# Swapping side chains in a minibinder for a HicB antitoxin

The target is a HicB family antitoxin from the Terrabacteria group.

Target sequence: MTEKNLDYYLTLPYPIRVYPEPDGSGYTAEVVDLPGCITCADTMPELWDMIEDAKHGWLELALADGNSIPEPSSPSVNEELSGKLTVRVPRSLHRKLIEQAQREGVSLNQFINASLAETIGLKRAA

Starting binder: RRRRFEREYRAFRDALEEYAGDEPIADQAFKFLIAYARRRFRDDDERAEMIALLEQVAPKLRALLQ

Folding the sequences together gives this model.
Amino acid sequence: MTEKNLDYYLTLPYPIRVYPEPDGSGYTAEVVDLPGCITCADTMPELWDMIEDAKHGWLELALADGNSIPEPSSPSVNEELSGKLTVRVPRSLHRKLIEQAQREGVSLNQFINASLAETIGLKRAA
Amino acid sequence: RRRRFEREYRAFRDALEEYAGDEPIADQAFKFLIAYARRRFRDDDERAEMIALLEQVAPKLRALLQ
Repeated sequence: MTEKNLDYYLTLPYPIRVYPEPDGSGYTAEVVDLPGCITCADTMPELWDMIEDAKHGWLELALADGNSIPEPSSPSVNEELSGKLTVRVPRSLHRKLIEQAQREGVSLNQFINASLAETIGLKRAA
Repeated sequence: RRRRFEREYRAFRDALEEYAGDEPIADQAFKFLIAYARRRFRDDDERAEMIALLEQVAPKLRALLQ
């Protein structure tokens, strides 16, 4: 009988909150529903690697301790297959994302999509 | 590298302050951050410094809530 194990939780769509540093030197990311699951990096590709590692470690620790693990309340996986992704961001980060997209002459969606695509492509180059 | 250490400390401290109530959630966040720091920082001095800083934050926050 299959239990909720690490692989189960790793497939869940936990939202990631990303904060650019005000001075442009780097980024902070947190897994919103996992208390204390937070890390920092100088670049977005590195940040994705580090927050993924942090999530993995958080879930491992909680399972080992027998703690309850919050599940994300995000929309279903079927909506993700449609290309629709929903994330929760703080108001200050939301404003900064809008400002950066405007500076680059693209929509917010275009800026976010390009950033995610770069991260996914660059992760394999490590 | 020292800028990166200080940035990570601020992020960890702010995360602990977010859950500074008398809840099991604050304890869970603290335990994870300690375990993460032990794994994340390969330099022995940085690792020890981060752990010491995080341990100071947790008692200070509990005292403020009394």

All structures and binding effects here are predicted by computation, not measured in a laboratory.

## Step 1: Arg4 to Phe, Leu33 to Lys

The binder's Arg4 forms a salt bridge with target Glu46, and its Leu33 rests against target Gly36. With both swapped, it ends up with worse predicted binding than the parent, the best design so far.

Phe4 meets target Cys40, Ala41 and Met50, and Lys33 hydrogen-bonds to the target's Ile38 backbone. These gains may not repay losing the bridge and binder Phe12's contact with Ile38.

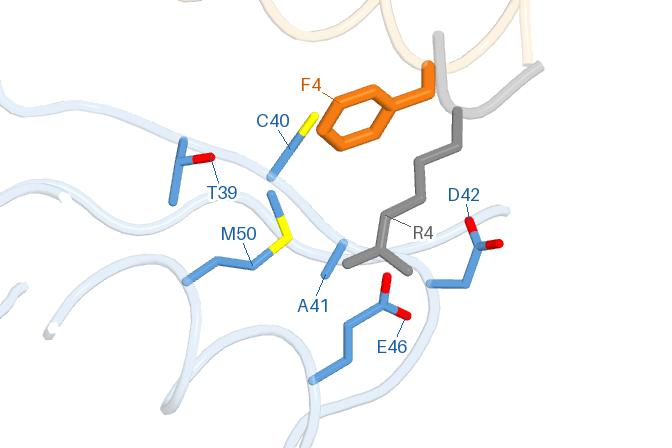
Arg4 to Phe near target Cys40, Glu46 and Met50, with the old side chain gray, the new one orange and target residues blue. Only one of the repeated predictions is pictured each time, with dashes for its possible hydrogen bonds; the text counts only contacts that most of the models share.

## Step 2: Phe12 to Met, Phe32 to Val, Arg39 to Asn

In the parent, Phe12 touches target Ile38, Phe32 spans target Gly36, Cys37, Ala54, Gly57 and Trp58, and Arg39 pairs with target Asp53. The variant shows far poorer predicted binding.

It cannot be placed reliably on the target. Valine is probably too small to replace the ring, though any of these swaps could contribute.

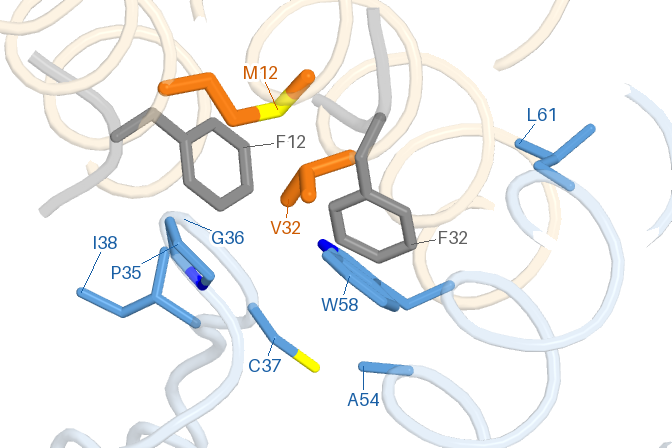
Phe32 to Val and Phe12 to Met near target Ile38, Ala54 and Trp58.

## Step 3: Gln28 to Arg, Tyr36 to His

The binder changes at Gln28, which lies against target Trp58, and Tyr36, which touches target Ala54 and hydrogen-bonds to target Thr39. What follows is a predicted impairment.

Arg28 keeps the Trp58 contact and bonds to the target's Ser68 backbone. His36 retains only Ala54, so losing its hold on Thr39 may be part of the cost.

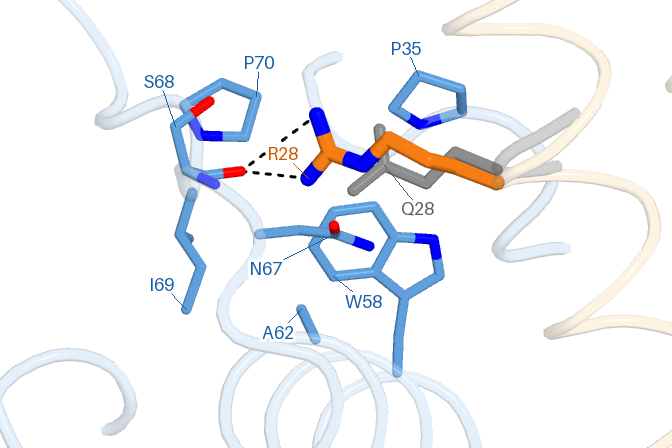
Gln28 to Arg near target Trp58, Asn67 and Ser68.

## Step 4: Arg4 to Ile, Glu8 to Asp, Ala11 to Lys

Binder Arg4, Glu8 and Ala11 contact target Glu46, Cys40 and Ile38, respectively. After these swaps, the design is expected to bind about as well as before, and the parent stays.

Ile4 and Asp8 only graze the target, while Lys11 forms a salt bridge with target Glu21 and touches Thr28 and Cys40. Gains and losses plausibly cancel.

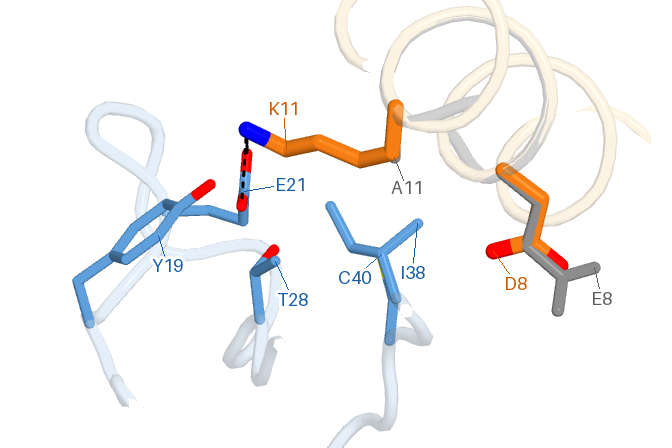
Ala11 to Lys and Glu8 to Asp near target Glu21, Thr28 and Cys40, with the old binder laid onto the new pose.

## Step 5: Ala11 to Ser, Ile25 to Phe, Arg40 to Pro

The parent's Ala11 sits against target Ile38, Ile25 against target Pro35, and Arg40 against target Met50. This variant shows much poorer computed binding.

No dependable bound structure emerges. Proline may disrupt the binder's second helix, while a polar serine and a bulky phenylalanine could each spoil a close nonpolar fit.

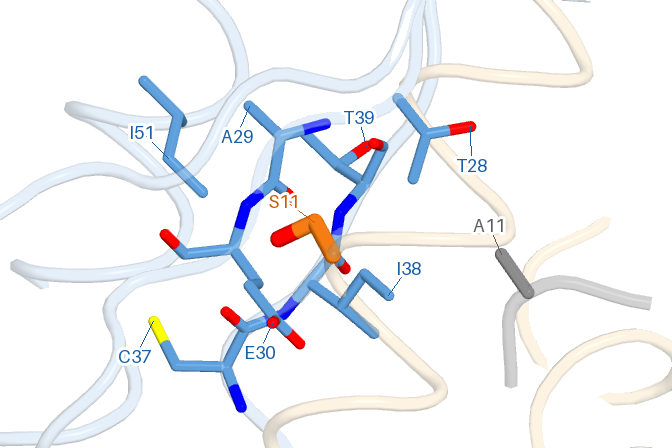
Ala11 to Ser near target Thr28 and Ile38, with the variant laid onto the parent's pose.

## Step 6: Leu33 to His, Tyr36 to His, Glu46 to Gln

This step changes binder Leu33, beside target Gly36, and Tyr36, beside target Thr39 and Ala54, along with the binder's own Glu46, which has no lasting target contact. Predicted binding suffers.

His33 hydrogen-bonds to the Gly36 backbone and His36 to Thr39, while Gln46 stays unengaged. Binder Phe12, Ala29 and Phe32 all lose packing, which may outweigh the polar bonds.

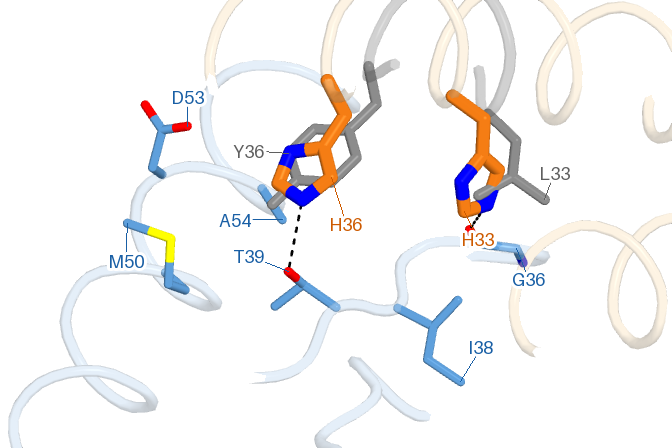
Tyr36 to His and Leu33 to His near target Gly36, Thr39 and Ala54.

## Step 7: Leu65 to Tyr

Leu65, in the binder's third helix, has no regular partner on the target. With tyrosine there, the binder ends up with better predicted binding and replaces the starting design as the parent.

Tyr65 has no regular partner either, so the contacts do not explain the gain.

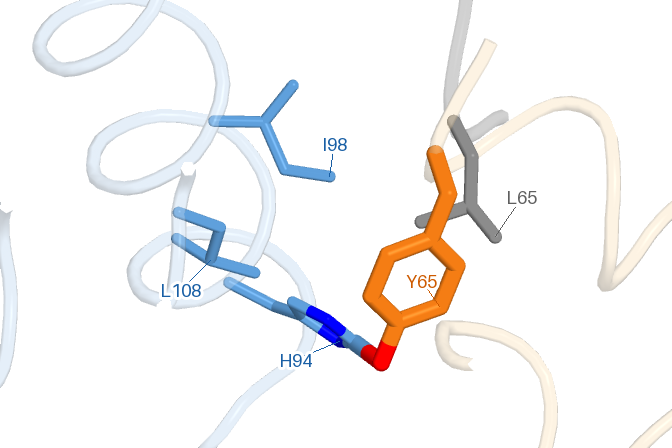
Leu65 to Tyr with target His94, Ile98 and Leu108, the old binder laid onto the new pose.

## Step 8: Glu18 to Gln, Ala29 to Val

Binder Glu18 sits near the similarly negative target Glu30, and binder Ala29 touches target Pro35. The double variant shows better modelled binding, and both swaps carry forward.

Val29 covers target Gly36 as well as Pro35, and Gln18 makes no persistent contact. Elsewhere, binder Gly21 and Tyr65 engage target Arg88, and binder Leu64 bonds to target Arg91. Less repulsion and fuller packing are both plausible causes.

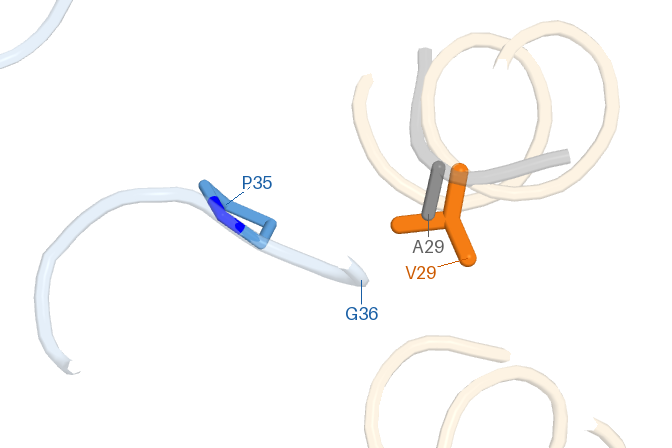
Ala29 to Val near target Pro35 and Gly36.

## Step 9: Arg7 to Lys, Ile25 to Val, Leu64 to Ile

Binder Arg7 contacts target Glu21, Ser25, Cys40 and Asp42. The binder's Ile25 touches target Pro35, and its Leu64 shares a backbone hydrogen bond with target Arg91. What follows the swaps is impaired binding in the prediction.

Lys7 holds only Ser25, Val25 still meets Pro35, and Ile64 merely brushes target Pro90. Lysine probably cannot reproduce the network around arginine's broad, flat tip, although this step does not isolate it.

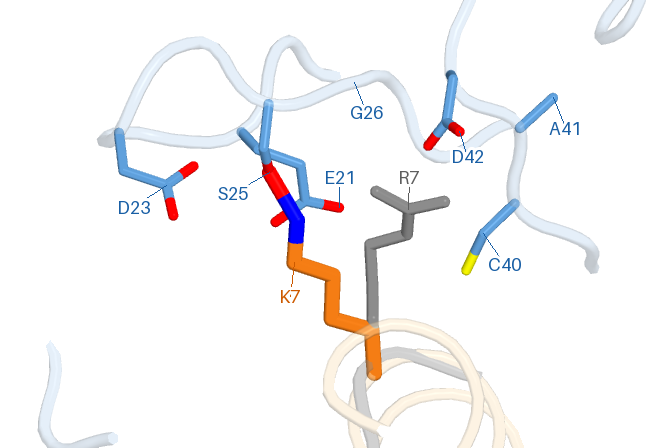
Arg7 to Lys near target Glu21, Ser25 and Asp42.

## Step 10: Ile25 to Glu, Gln28 to Ile

The parent's Ile25 rests on target Pro35, and its Gln28 on target Trp58 and Asn67. With these swaps, the binder is predicted to bind far worse.

Glu25 still reaches Pro35 and Ile28 still reaches Trp58, but the Asn67 contact disappears, as does binder Gly21's bond to target Arg88. Pressing a charge against proline's nonpolar ring is one likely penalty.

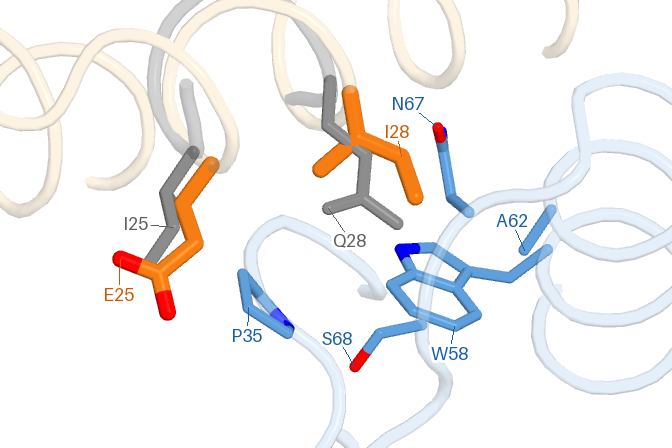
Gln28 to Ile and Ile25 to Glu near target Pro35, Trp58 and Asn67.

## Step 11: Tyr36 to His

Binder Tyr36 lies against target Thr39 and Ala54 and hydrogen-bonds to the threonine. The histidine variant shows poorer predicted binding.

His36 keeps the hydrogen bond and the Ala54 contact but no longer presses against Thr39. In this parent, the smaller ring seems to fill the site less well.

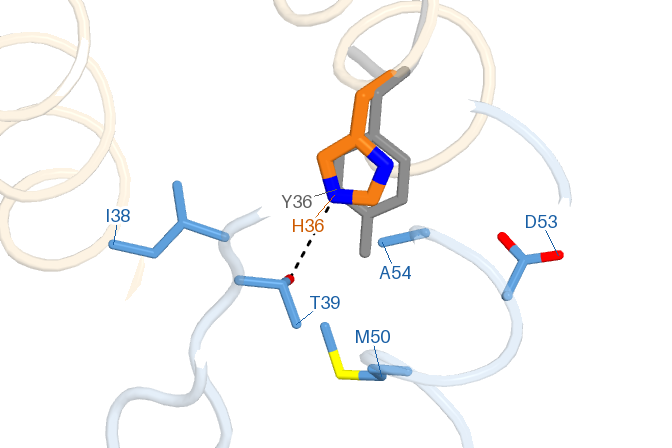
Tyr36 to His near target Thr39 and Ala54.

## Step 12: Ile25 to Thr

The binder changes only at Ile25, the partner of target Pro35. What follows is a severe predicted impairment.

The bound arrangement becomes uncertain, leaving no contacts to interpret. Threonine is branched like isoleucine but smaller and polar, which suggests that nonpolar cover for Pro35 matters greatly.

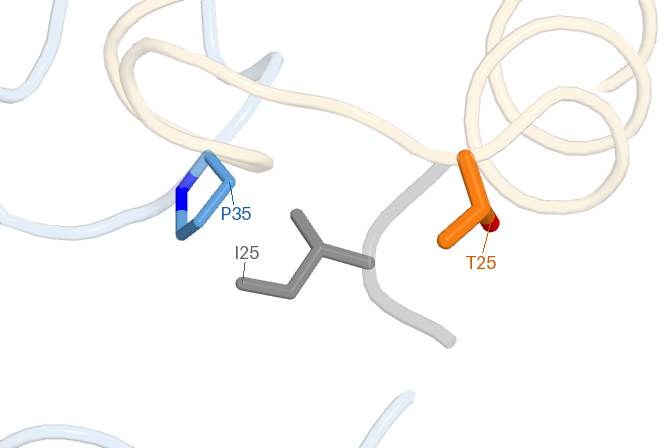
Ile25 to Thr near target Pro35, with the variant laid onto the parent's pose.

## Step 13: Lys31 to Arg

Binder Lys31 only skims target Leu61 and Asp65. With arginine, computed binding ends up about the same, and the parent keeps lysine.

Arg31 forms a salt bridge with Asp65. Such a pair may add little when water competes for both charges.

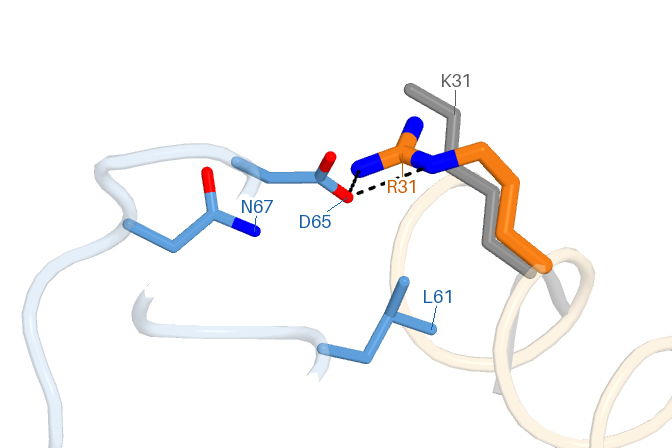
Lys31 to Arg near target Leu61, Asp65 and Asn67.

## Step 14: Tyr36 to His, Phe41 to Ile, Pro59 to Ala

Binder Tyr36 contacts target Thr39 and Ala54, while the binder's loop residue Phe41 and third-helix Pro59 have no consistent target partners. The variant shows better predicted binding and becomes the parent.

His36 preserves tyrosine's contacts, and Ile41 and Ala59 gain none. Binder Arg7 now touches target Gly26, Gln28 hydrogen-bonds to target Asn67, and Arg40 pairs with target Asp49, though Leu64 loses its backbone bond. Since histidine alone is unfavorable, one or both other swaps probably help indirectly. Alanine, for instance, generally suits a helix better than proline.

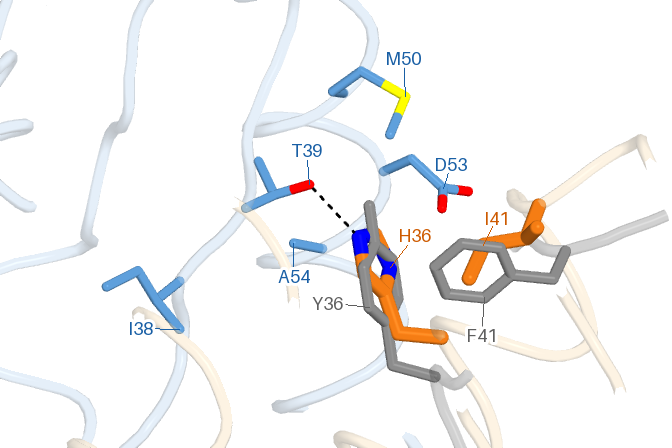
Tyr36 to His and Phe41 to Ile, with target Thr39, Met50 and Ala54.

## Step 15: Arg40 to Lys, Val57 to Ala, Tyr65 to Leu

The binder changes at Arg40, which bridges target Asp49 and Asp53, at Tyr65, which touches target Arg88, and at Val57, which has no stable target contact. The predicted result is weaker binding.

Lys40 holds target Met50 and Asp53 but misses Asp49, and neither Ala57 nor Leu65 engages the target. These losses, plus binder Gln28's lost bond to target Asn67, may explain the decline.

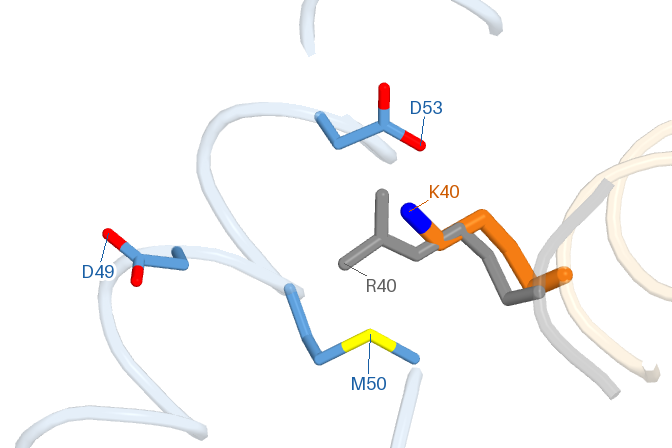
Arg40 to Lys near target Asp49, Met50 and Asp53.

## Step 16: Ile25 to Thr, Arg42 to Pro

Binder Ile25 covers target Pro35, while Arg42, in a binder loop, has no fixed target partner. With both swapped, modelled binding ends up far worse.

The variant has no trustworthy placement. Thr25 alone has this effect in step 12, so it may suffice here, leaving proline's role unknown.

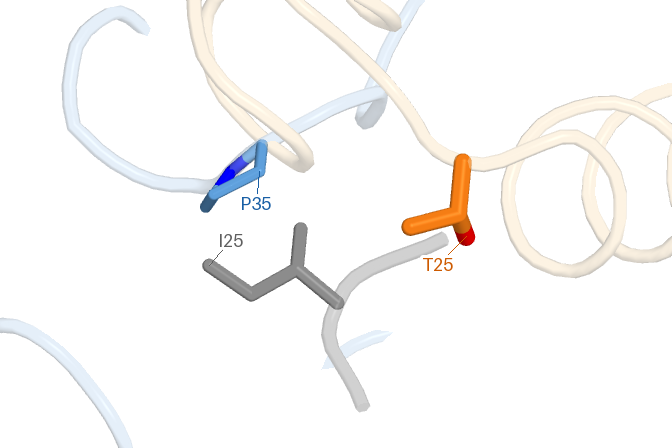
Ile25 to Thr beside target Pro35, with the variant laid onto the parent's pose.

## Step 17: Glu8 to Arg, Gly21 to Pro, Lys60 to Glu

In the parent, Glu8 touches target Cys40, Gly21 grazes target Arg88, and Lys60 makes no sustained target contact. The variant shows poorer predicted binding.

Arg8 still meets Cys40, while Pro21 and Glu60 are unengaged. Binder Arg4 loses its bond to the Cys40 backbone, and binder Arg7 its contact with target Gly26. Another positive charge may unsettle these neighboring arginines, though the other swaps could also matter.

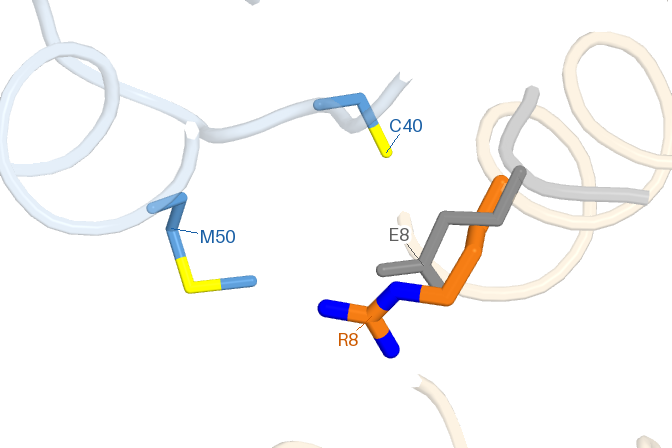
Glu8 to Arg near target Cys40 and Met50.

## What this target wants from a binder

The best design comes from step 14 and is predicted to bind far better than the start, with a confidently modelled interface. It carries Glu18 to Gln, Ala29 to Val, Tyr36 to His, Phe41 to Ile, Pro59 to Ala and Leu65 to Tyr.

Final binder: RRRRFEREYRAFRDALEQYAGDEPIADQVFKFLIAHARRRIRDDDERAEMIALLEQVAAKLRALYQ

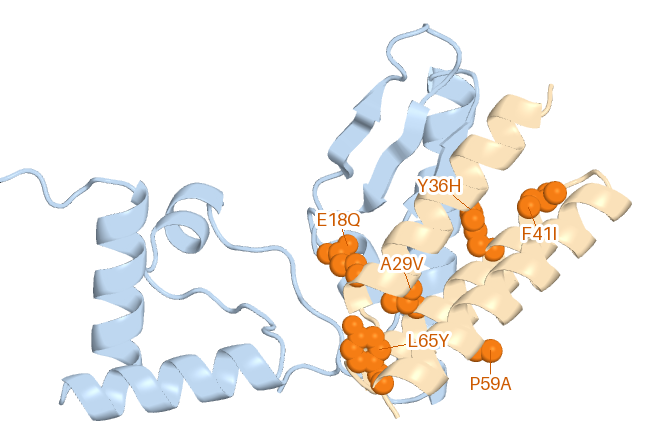
The final complex, with the target pale blue, the binder pale orange and side chains that differ from the start as orange spheres.

The predictions favor a nonpolar center. Binder Tyr19, Ile25 and Val29 gather around target Pro35, binder Ala11 and Phe12 meet target Ile38, and binder Phe32 lays its large ring between target Gly36 and Trp58. The evidence is clearest for Ile25, which is tested alone. Binder position 36 suits a hydrogen-bonding ring against target Thr39, with tyrosine preferred in a direct comparison and histidine succeeding only alongside Ile41 and Ala59.

Around that center, they favor positive side chains facing the target's acids. Binder Arg4 and Arg7 together reach target Glu21, Asp42 and Glu46, while binder Arg39 and Arg40 reach target Asp49 and Asp53. The favored binder also has a neutral Gln18, a polar Gln28 bonded to target Asn67, and Tyr65 beside target Arg88.

The predictions argue against a polar residue at binder position 25. More tentatively, since these swaps come in groups, they discourage shrinking Phe32, trading Arg7 or Arg40 for lysine, and introducing prolines. A new hydrogen bond or salt bridge does not ensure better predicted binding, especially when existing packing is lost.